# Fitting a helical minibinder to Hikeshi

How can a binder cover an oily patch while accommodating the carboxylates around it? This site on human Hikeshi (HIKESHI) sets methionines, prolines and other nonpolar residues beside acidic loops, whose charges are costly to remove from water.

Target sequence: MFGCLVAGRLVQTAAQQVAEDKFVFDLPDYESINHVVVFMLGTIPFPEGMGGSVYFSYPDSNGMPVWQLLGFVTNGKPSAIFKISGLKSGEGSQHPFGAMNIVRTPSVAQIGISVELLDSMAQQTPVGNAAVSSVDSFTQFTQKMLDNFYNFASSFAVSQAQMTPSPSEMFIPANVVLKWYENFQRRLAQNPLFW

Starting binder, 97 residues: SDRERLILLAKWAAILLRKALLLARQGNTEEAKELIEKAILYLRRIEKLATTPEEEEIVEQAIEAAQEALQLLEQGKPDEVEEILQEAIELLEELIQ

Predicted starting complex, target first:
């Protein structure tokens, strides 16, 4: 249903479903995270008239979860980038996750997705500074997303001696991914808008 | 795969029925009926993907429960709808497992 991506980390595609309409991703070492991407995963979109409210939760000084509304994902905007670096001391938002997400380890934050009626979502106000609005932030996120993609793809690389390919399968040498990554990174550093 | 599509459709149908249950509890009968009707469309798509007699029976029972819930709402009996919708949601949870 949903995916969660943090630059420099593996993509998460297996949300913990905590209710029929509520999904959670764990973010270990959340203090090092500045941005998170939430996106729709799969071939079947939200039902008509529905969307997802996206929340960030972190443990307060007492270890109790504080939930903050980041924004939304919809069929019209099936992916969104949220800035969380400034939210780690903010006020909580009204949220639907209640007691069912009680107590995580103190170093772990969460991304919560609540499937809601669009009319209900229209009455919700995200916390300030959650949306990404600058080209520099987008460029940094894109670079960190490419790091994550490279690390993910490289974890599946196999040597030629280990392969038992079917005739219809194609393989990419792991160094080709690295070369592409280095070239893209170099071009981005020379001109952040070259893409 | 057909199995992955069936599970995803069942998850969406369960969400629609849960929201309909909450709307009915609030007295929002017309909105609840709209969501139940949408859920039935998803259940009929599941029916086309079902491959075992057990899956076919579960989705048939879920359709019957959703249709009964619509009738109860039309009769002005929203208090009786909650149990029927909860049964349909539990049937969909069996499909997902």
């Amino acid at each position: 249903m949903f995916g969660c991506l943090v630059a420099g980390r593996l993509v998460q595609t297996a949300a913990q479903q905590v209710a029929e309409d509520k999904f959670v991703f764990d973010l270990p070492d959340y203090e090092s995270i500045n941005h998170v991407v939430v996106f729709m995963l799969g071939t079947i979109p939200f039902p008509e008239g529905m969307g997802g409210s996206v929340y960030f939760s972190y443990p307060d000084s007492n270890g109790m979860p504080v939930w903050q509304l980041l924004g939304f994902v919809t069929n019209g905007k099936p992916s969104a980038i949220f800035k969380i670096s400034g939210l780690k001391s903010g006020e909580g938002s009204q949220h639907p996750f209640g007691a069912m997400n009680i107590v995580r380890t103190p170093s772990v934050a969460q991304i919560g997705i609540s499937v809601e009626l669009l009319d209900s979502m229209a009455q919700q106000t995200p916390v300030g500074n959650a949306a990404v609005s600058s080209v520099d932030s987008f460029t940094q996120f894109t670079q960190k997303m490419l790091d994550n993609f490279y690390n993910f793809a490289s974890s599946f690389a196999v040597s030629q001696a280990q392969m038992t390919p079917s005739p219809s399968e194609m393989f990419i040498p792991a160094n080709v991914v690295l070369k592409w990554y280095e070239n893209f990174q170099r071009r981005l550093a020379q001109n952040p808008l070259f893409w | 795969s057909d199995r992955e599509r069936l599970i995803l459709l069942a998850k969406w149908a369960a969400i629609l029925l849960r929201k309909a249950l909450l709307l009915a509890r609030q007295g929002n009968t017309e909105e609840a009926k709209e969501l139940i009707e949408k859920a039935i469309l998803y259940l009929r798509r599941i029916e086309k993907l079902a491959t075992t007699p057990e899956e076919e029976e579960i989705v048939e029972q879920a359709i019957e429960a959703a249709q009964e819930a619509l009738q109860l709402l039309e009769q002005g009996k929203p208090d009786e709808v909650e149990e029927i919708l909860q049964e349909a949601i539990e049937l969909l949870e069996e499909l997902i497992q």

All structures and outcomes here are computed, so experiments might tell a different story.

The binder lays helix 1 across the patch, supported by helices 2 and 4. Mutations always refer to the binder, and each variant is built from and compared with the incumbent, the best design so far.

## Variant 1

In binder helix 1, Leu22 has no stable target contact and Leu23 grazes target Leu117. If Leu22Arg and Leu23Tyr are the only changes, does binding remain the same? No, it is predicted to fall sharply.

Arg22 forms salt bridges with target Glu20 and Asp21 but approaches target Lys22, while Tyr23 still only grazes Leu117. Binder Ile15 and Leu16 leave target Met50, and binder Leu35 leaves Leu117. Repulsion and lost packing may outweigh the new bridges.

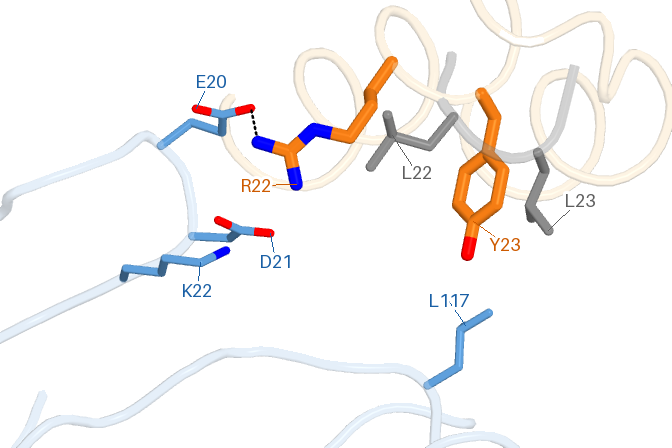
Leu22Arg and Leu23Tyr, with old side chains gray, new ones orange, and target Glu20, Asp21, Lys22 and Leu117 blue. Only one of the repeated predictions is pictured each time, with dashes for its possible hydrogen bonds; some don't hold up in repeat predictions, and the text doesn't count them.

## Variant 2

Binder Ile15 nestles among target Glu20, Asp21, Met50 and Val115. Would you expect Ile15Met, together with Leu22Arg, to help engagement? No, the pair is predicted to hinder it severely.

No reliable binding arrangement emerges, so contacts cannot explain the loss or apportion blame.

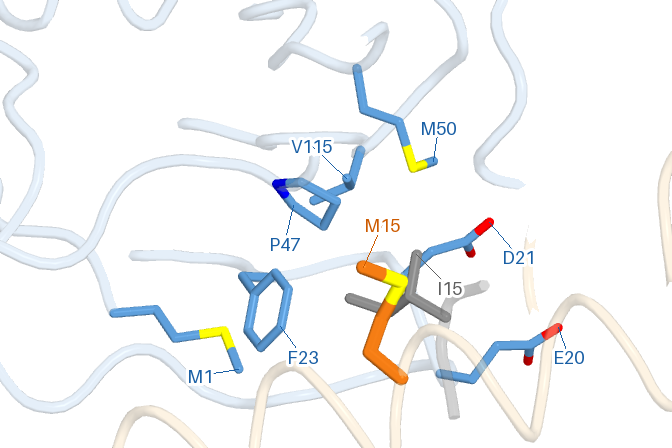
Ile15Met with target residues including Glu20, Asp21, Met50 and Val115.

## Variant 3

In binder helix 2, Leu41 lacks a lasting target contact and Arg45 brushes target Ile44. What is the likely effect of Leu41Lys and Arg45Ile with Leu22Arg? A large loss in predicted binding.

The binder's placement is again uncertain, leaving the cause open.

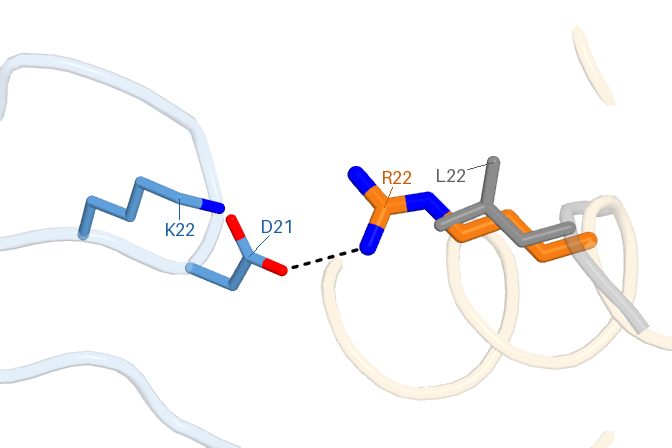
Leu22Arg with target Asp21 and Lys22.

## Variant 4

Binder Tyr42, in helix 2, rests against target Pro47. Does Tyr42Ile with Leu22Arg reduce affinity? Yes, computed affinity drops.

Ile42 still meets Pro47, and Arg22 again pairs with target Glu20 and Asp21 near Lys22. The binder shifts, however. Despite some new packing elsewhere, its Trp12 loses contact with target Met40 and Ile44, including a backbone hydrogen bond. Unsettling that large ring may contribute to the loss.

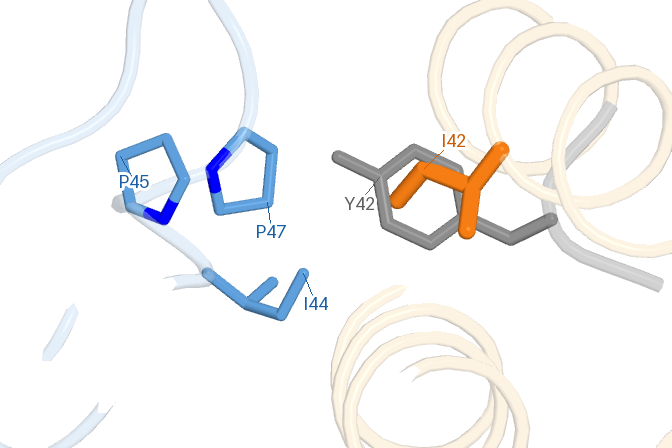
Tyr42Ile with target Ile44, Pro45 and Pro47.

## Variant 5

Like Leu22 a turn earlier, binder Gln26 has no regular partner on the target. Do Leu22Arg and Gln26Arg weaken binding? Yes, modelled binding weakens, and the starting design remains the incumbent.

Arg26 finds no partner, while Arg22 bridges to target Asp21 beside Lys22. Every variant so far shares Arg22, suggesting that its long, positive side chain suits this spot poorly, although it is never tested alone.

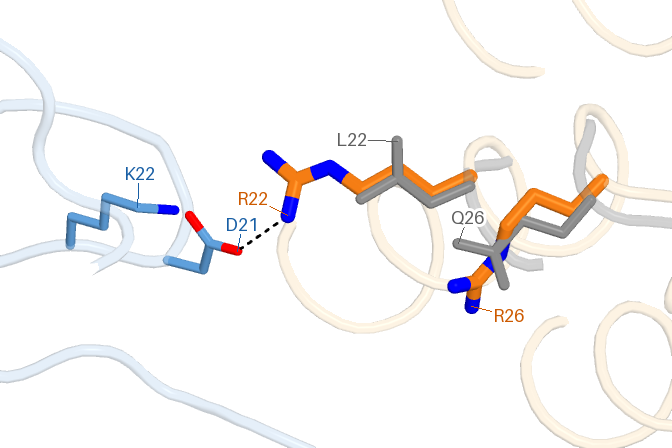
Leu22Arg and Gln26Arg with target Asp21 and Lys22.

## Variant 6

Binder Leu8, in helix 1, lies against target Met1 and Ile44. In helix 2, Lys38 hydrogen-bonds to the backbone of target Glu48, and Glu30 makes no stable contact. With Leu8Ile, Glu30Lys and Lys38Arg, does binding stay the same? No, it is predicted to increase, and all three carry forward.

Ile8 and Arg38 keep their predecessors' contacts, and Lys30 stays free. Binder Lys11 gains packing and a hydrogen bond with target Gln17, while binder Trp12 loses its packing against Ile44. The Gln17 contact may explain the gain, but no single mutation can be credited.

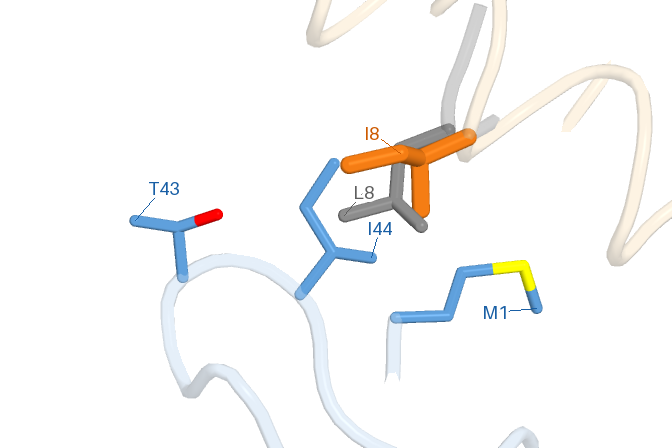
Leu8Ile with target Met1, Thr43 and Ile44.

## Variant 7

Binder Ile15 sits against target Met50, Val115 and the acidic loop, and binder Leu23 skims Leu117. Target Glu20 pairs with binder Arg18 and lies near binder Glu93. Would you expect Ile15Tyr, Arg18Tyr, Leu23Met and Glu93His to help? No, predicted engagement suffers greatly.

The complex is too uncertain to inspect. Plausibly, tyrosine is too bulky at position 15 and cannot replace the salt bridge at 18.

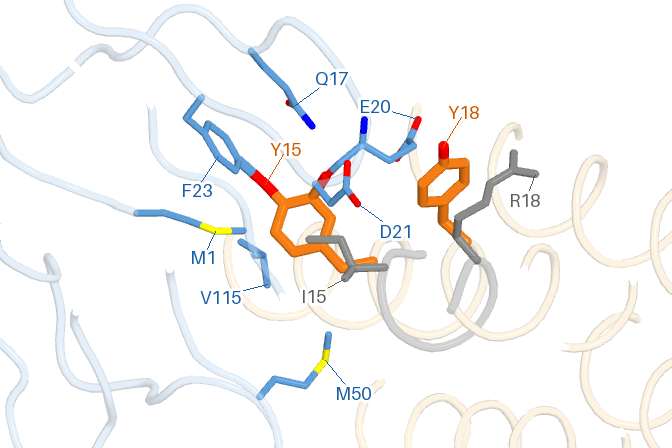
Ile15Tyr and Arg18Tyr with target residues including Glu20, Asp21, Met50 and Val115.

## Variant 8

Binder Trp12 spans target Met1, Met40, Pro45, Phe46, Pro47 and Val115, while binder Arg5 leans on Ile44. Binder Ile15 and Arg18 meet the acidic loop as before. What is the likely effect of Arg5Thr, Trp12Met, Ile15His and Arg18Asn? A steep loss in computed binding.

No dependable placement is found. Methionine lacks the indole's broad face and its hydrogen-bond donor for the target Pro45 backbone, a plausible cost, though the other mutations may matter too.

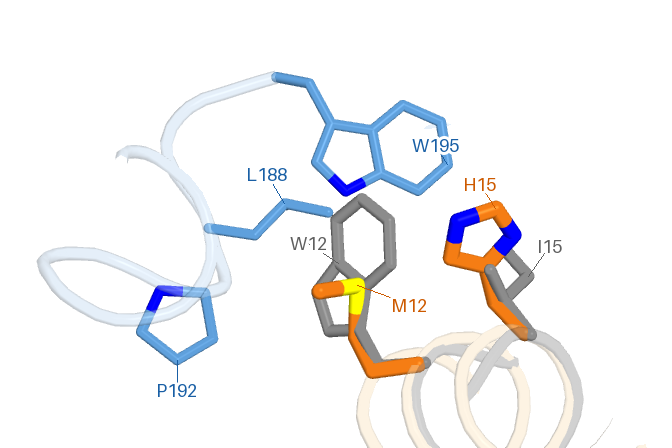
Trp12Met and Ile15His, with the incumbent superimposed on the variant and target Leu188, Pro192 and Trp195 drawn.

## Variant 9

Binder Glu93, in helix 4, faces the like charge of target Glu20, while binder Leu22, Glu31 and Leu41 have no persistent target contacts. Do Leu22Glu, Glu31Arg, Leu41Glu and Glu93Lys reduce affinity? No, they raise predicted affinity, and all four join the incumbent.

Lys93 now lies against Glu20 and forms a salt bridge with it, and Arg31 bridges to target Asp119. Glu41 stays free, while Glu22 sits near the like charge of target Asp21. The new attractions probably outweigh that repulsion, though their separate contributions are unknown.

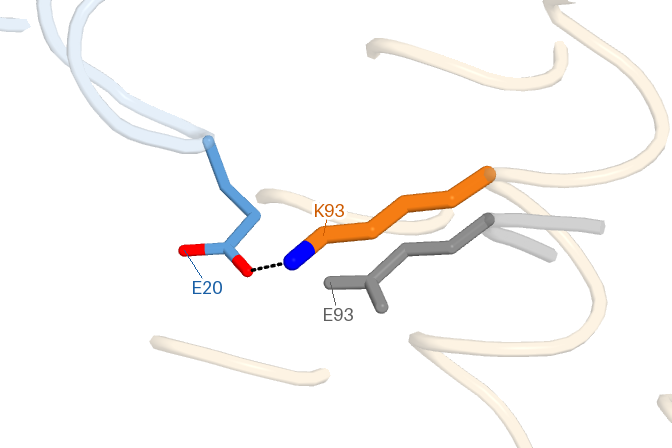
Glu93Lys with target Glu20.

## Variant 10

Binder Leu23 only brushes target Leu117, and Ile96, in helix 4, has no stable contact. Do Leu23Met and Ile96Tyr weaken binding? No, modelled binding looks unaffected, and neither is kept.

Met23 settles against Leu117, Tyr96 skims target Gln17 and Glu20, and binder Arg38 bridges to target Glu48. Losses may offset these gains, including binder Arg31's salt bridge and binder Leu35's packing against Leu117.

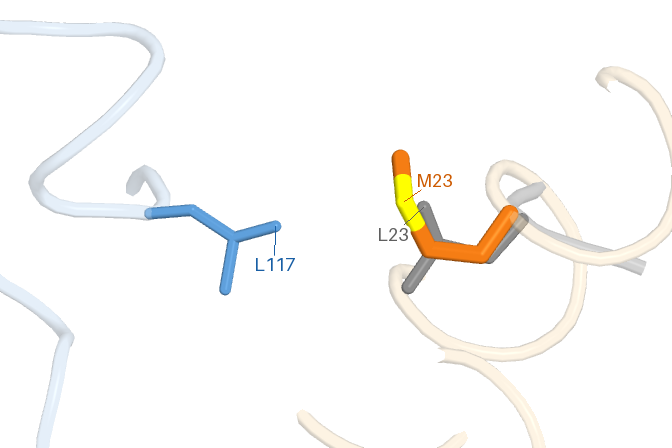
Leu23Met with target Leu117.

## Variant 11

Binder Arg38 lies along target Glu48 and hydrogen-bonds to its backbone. If Arg38Met is the only difference, does binding remain the same? Yes, the prediction is about the same, so the incumbent stands.

Met38 gives up the hydrogen bond but rests against both target Pro47 and Glu48. Nonpolar contact appears to compensate.

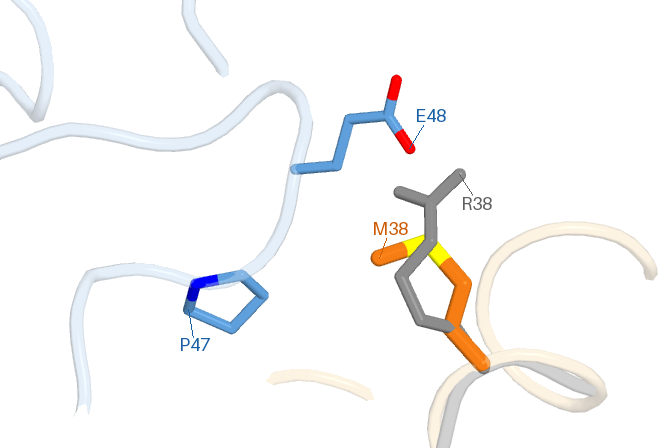
Arg38Met with target Pro47 and Glu48.

## Variant 12

Binder Glu22 neighbors target Asp21, binder Lys30 is free, and binder Arg38 holds target Glu48. Would you expect Glu22Gln, Lys30Glu and Arg38Lys to help? No, predicted engagement seems unaffected, and none is kept.

Lys38 retains the backbone hydrogen bond, while Gln22 and Glu30 make no lasting contacts. The repulsion at position 22 may be mild, or its relief may be masked by the other mutations.

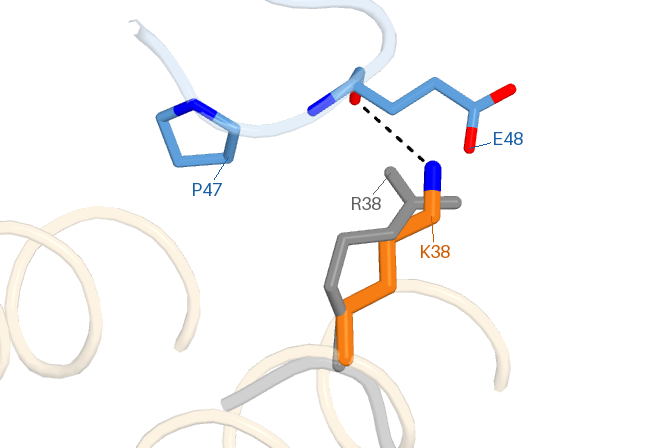
Arg38Lys with target Pro47 and Glu48.

## Variant 13

Binder Arg5 and Arg38 touch target Ile44 and Glu48, respectively, while Glu90 and Ile96 in helix 4 lack regular partners. What is the likely effect of Arg5Ala, Arg38Met, Glu90Arg and Ile96Tyr? A slight gain in predicted binding, and all four carry forward.

Met38 covers target Pro47 and Glu48, Ala5 and Tyr96 make only glancing contacts, and Arg90 has no stable partner. These contacts do not clearly explain the gain, particularly as Arg38Met alone is neutral.

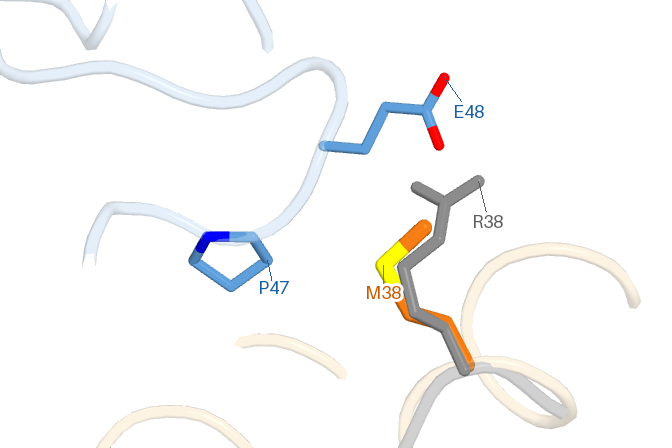
Arg38Met beside target Pro47 and Glu48.

## Variant 14

Binder Tyr96 grazes target Gln17 and Glu20. Does Tyr96Gln reduce affinity? No, computed affinity stays much as it is, and the incumbent keeps Tyr96.

Gln96 brushes only Gln17, and binder Ile8 and Leu23 lose packing against target Met1 and Leu117, respectively. The aromatic ring at 96 appears dispensable.

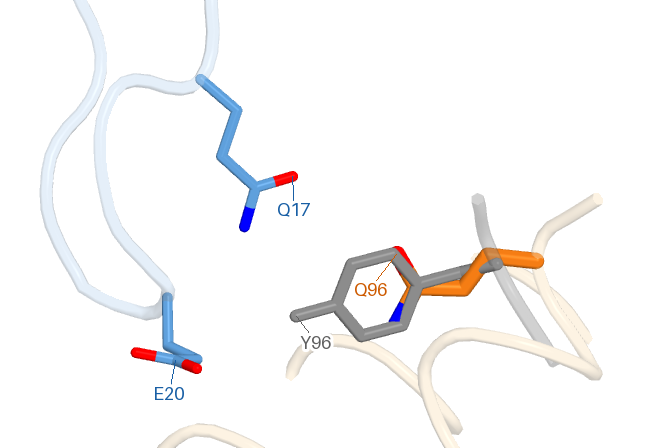
Tyr96Gln with target Gln17 and Glu20.

## What this site asks of a binder

Variant 13 is the best design overall, with predicted binding far better than that of the starting design.

Final sequence: SDREALIILAKWAAILLRKALELARQGNTKRAKELIEMAIEYLRRIEKLATTPEEEEIVEQAIEAAQEALQLLEQGKPDEVEEILQEAIRLLKELYQ

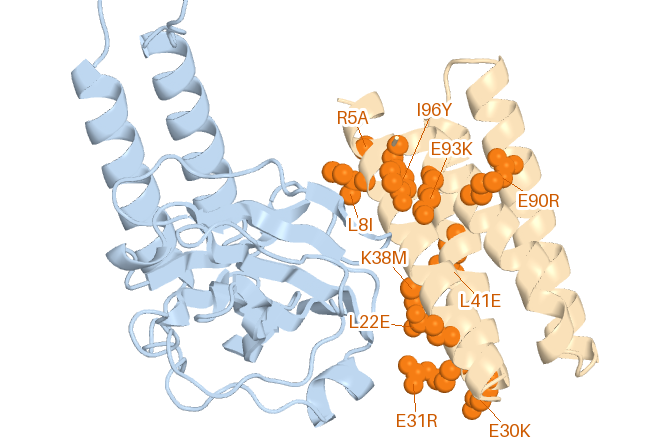
The final complex, with the target pale blue, the binder pale orange, and side chains that differ from the start as orange spheres.

The predictions favor a nonpolar center on binder helix 1. Trp12 covers the oily patch and hydrogen-bonds to the target Pro45 backbone, flanked by aliphatic side chains at 8, 9, 15 and 16. From helix 2, Leu35 and Tyr42 extend the packing to target Leu117 and Pro47.

Around that center, they favor positive side chains that reach the target's acids: Arg18 and Lys93 for Glu20, Lys19 for Asp21, and Arg31 for Asp119. Binder Lys11 adds a hydrogen bond to target Gln17. Binder position 38 accepts lysine, arginine or methionine, and 96 is also tolerant.

The predictions argue against arginine at binder position 22, beside target Lys22, where glutamate and glutamine are both tolerated. They also discourage replacing binder Trp12, Ile15 or Arg18. Both cautions rest on combined mutations, but together they suggest adding salt bridges only where the central packing survives.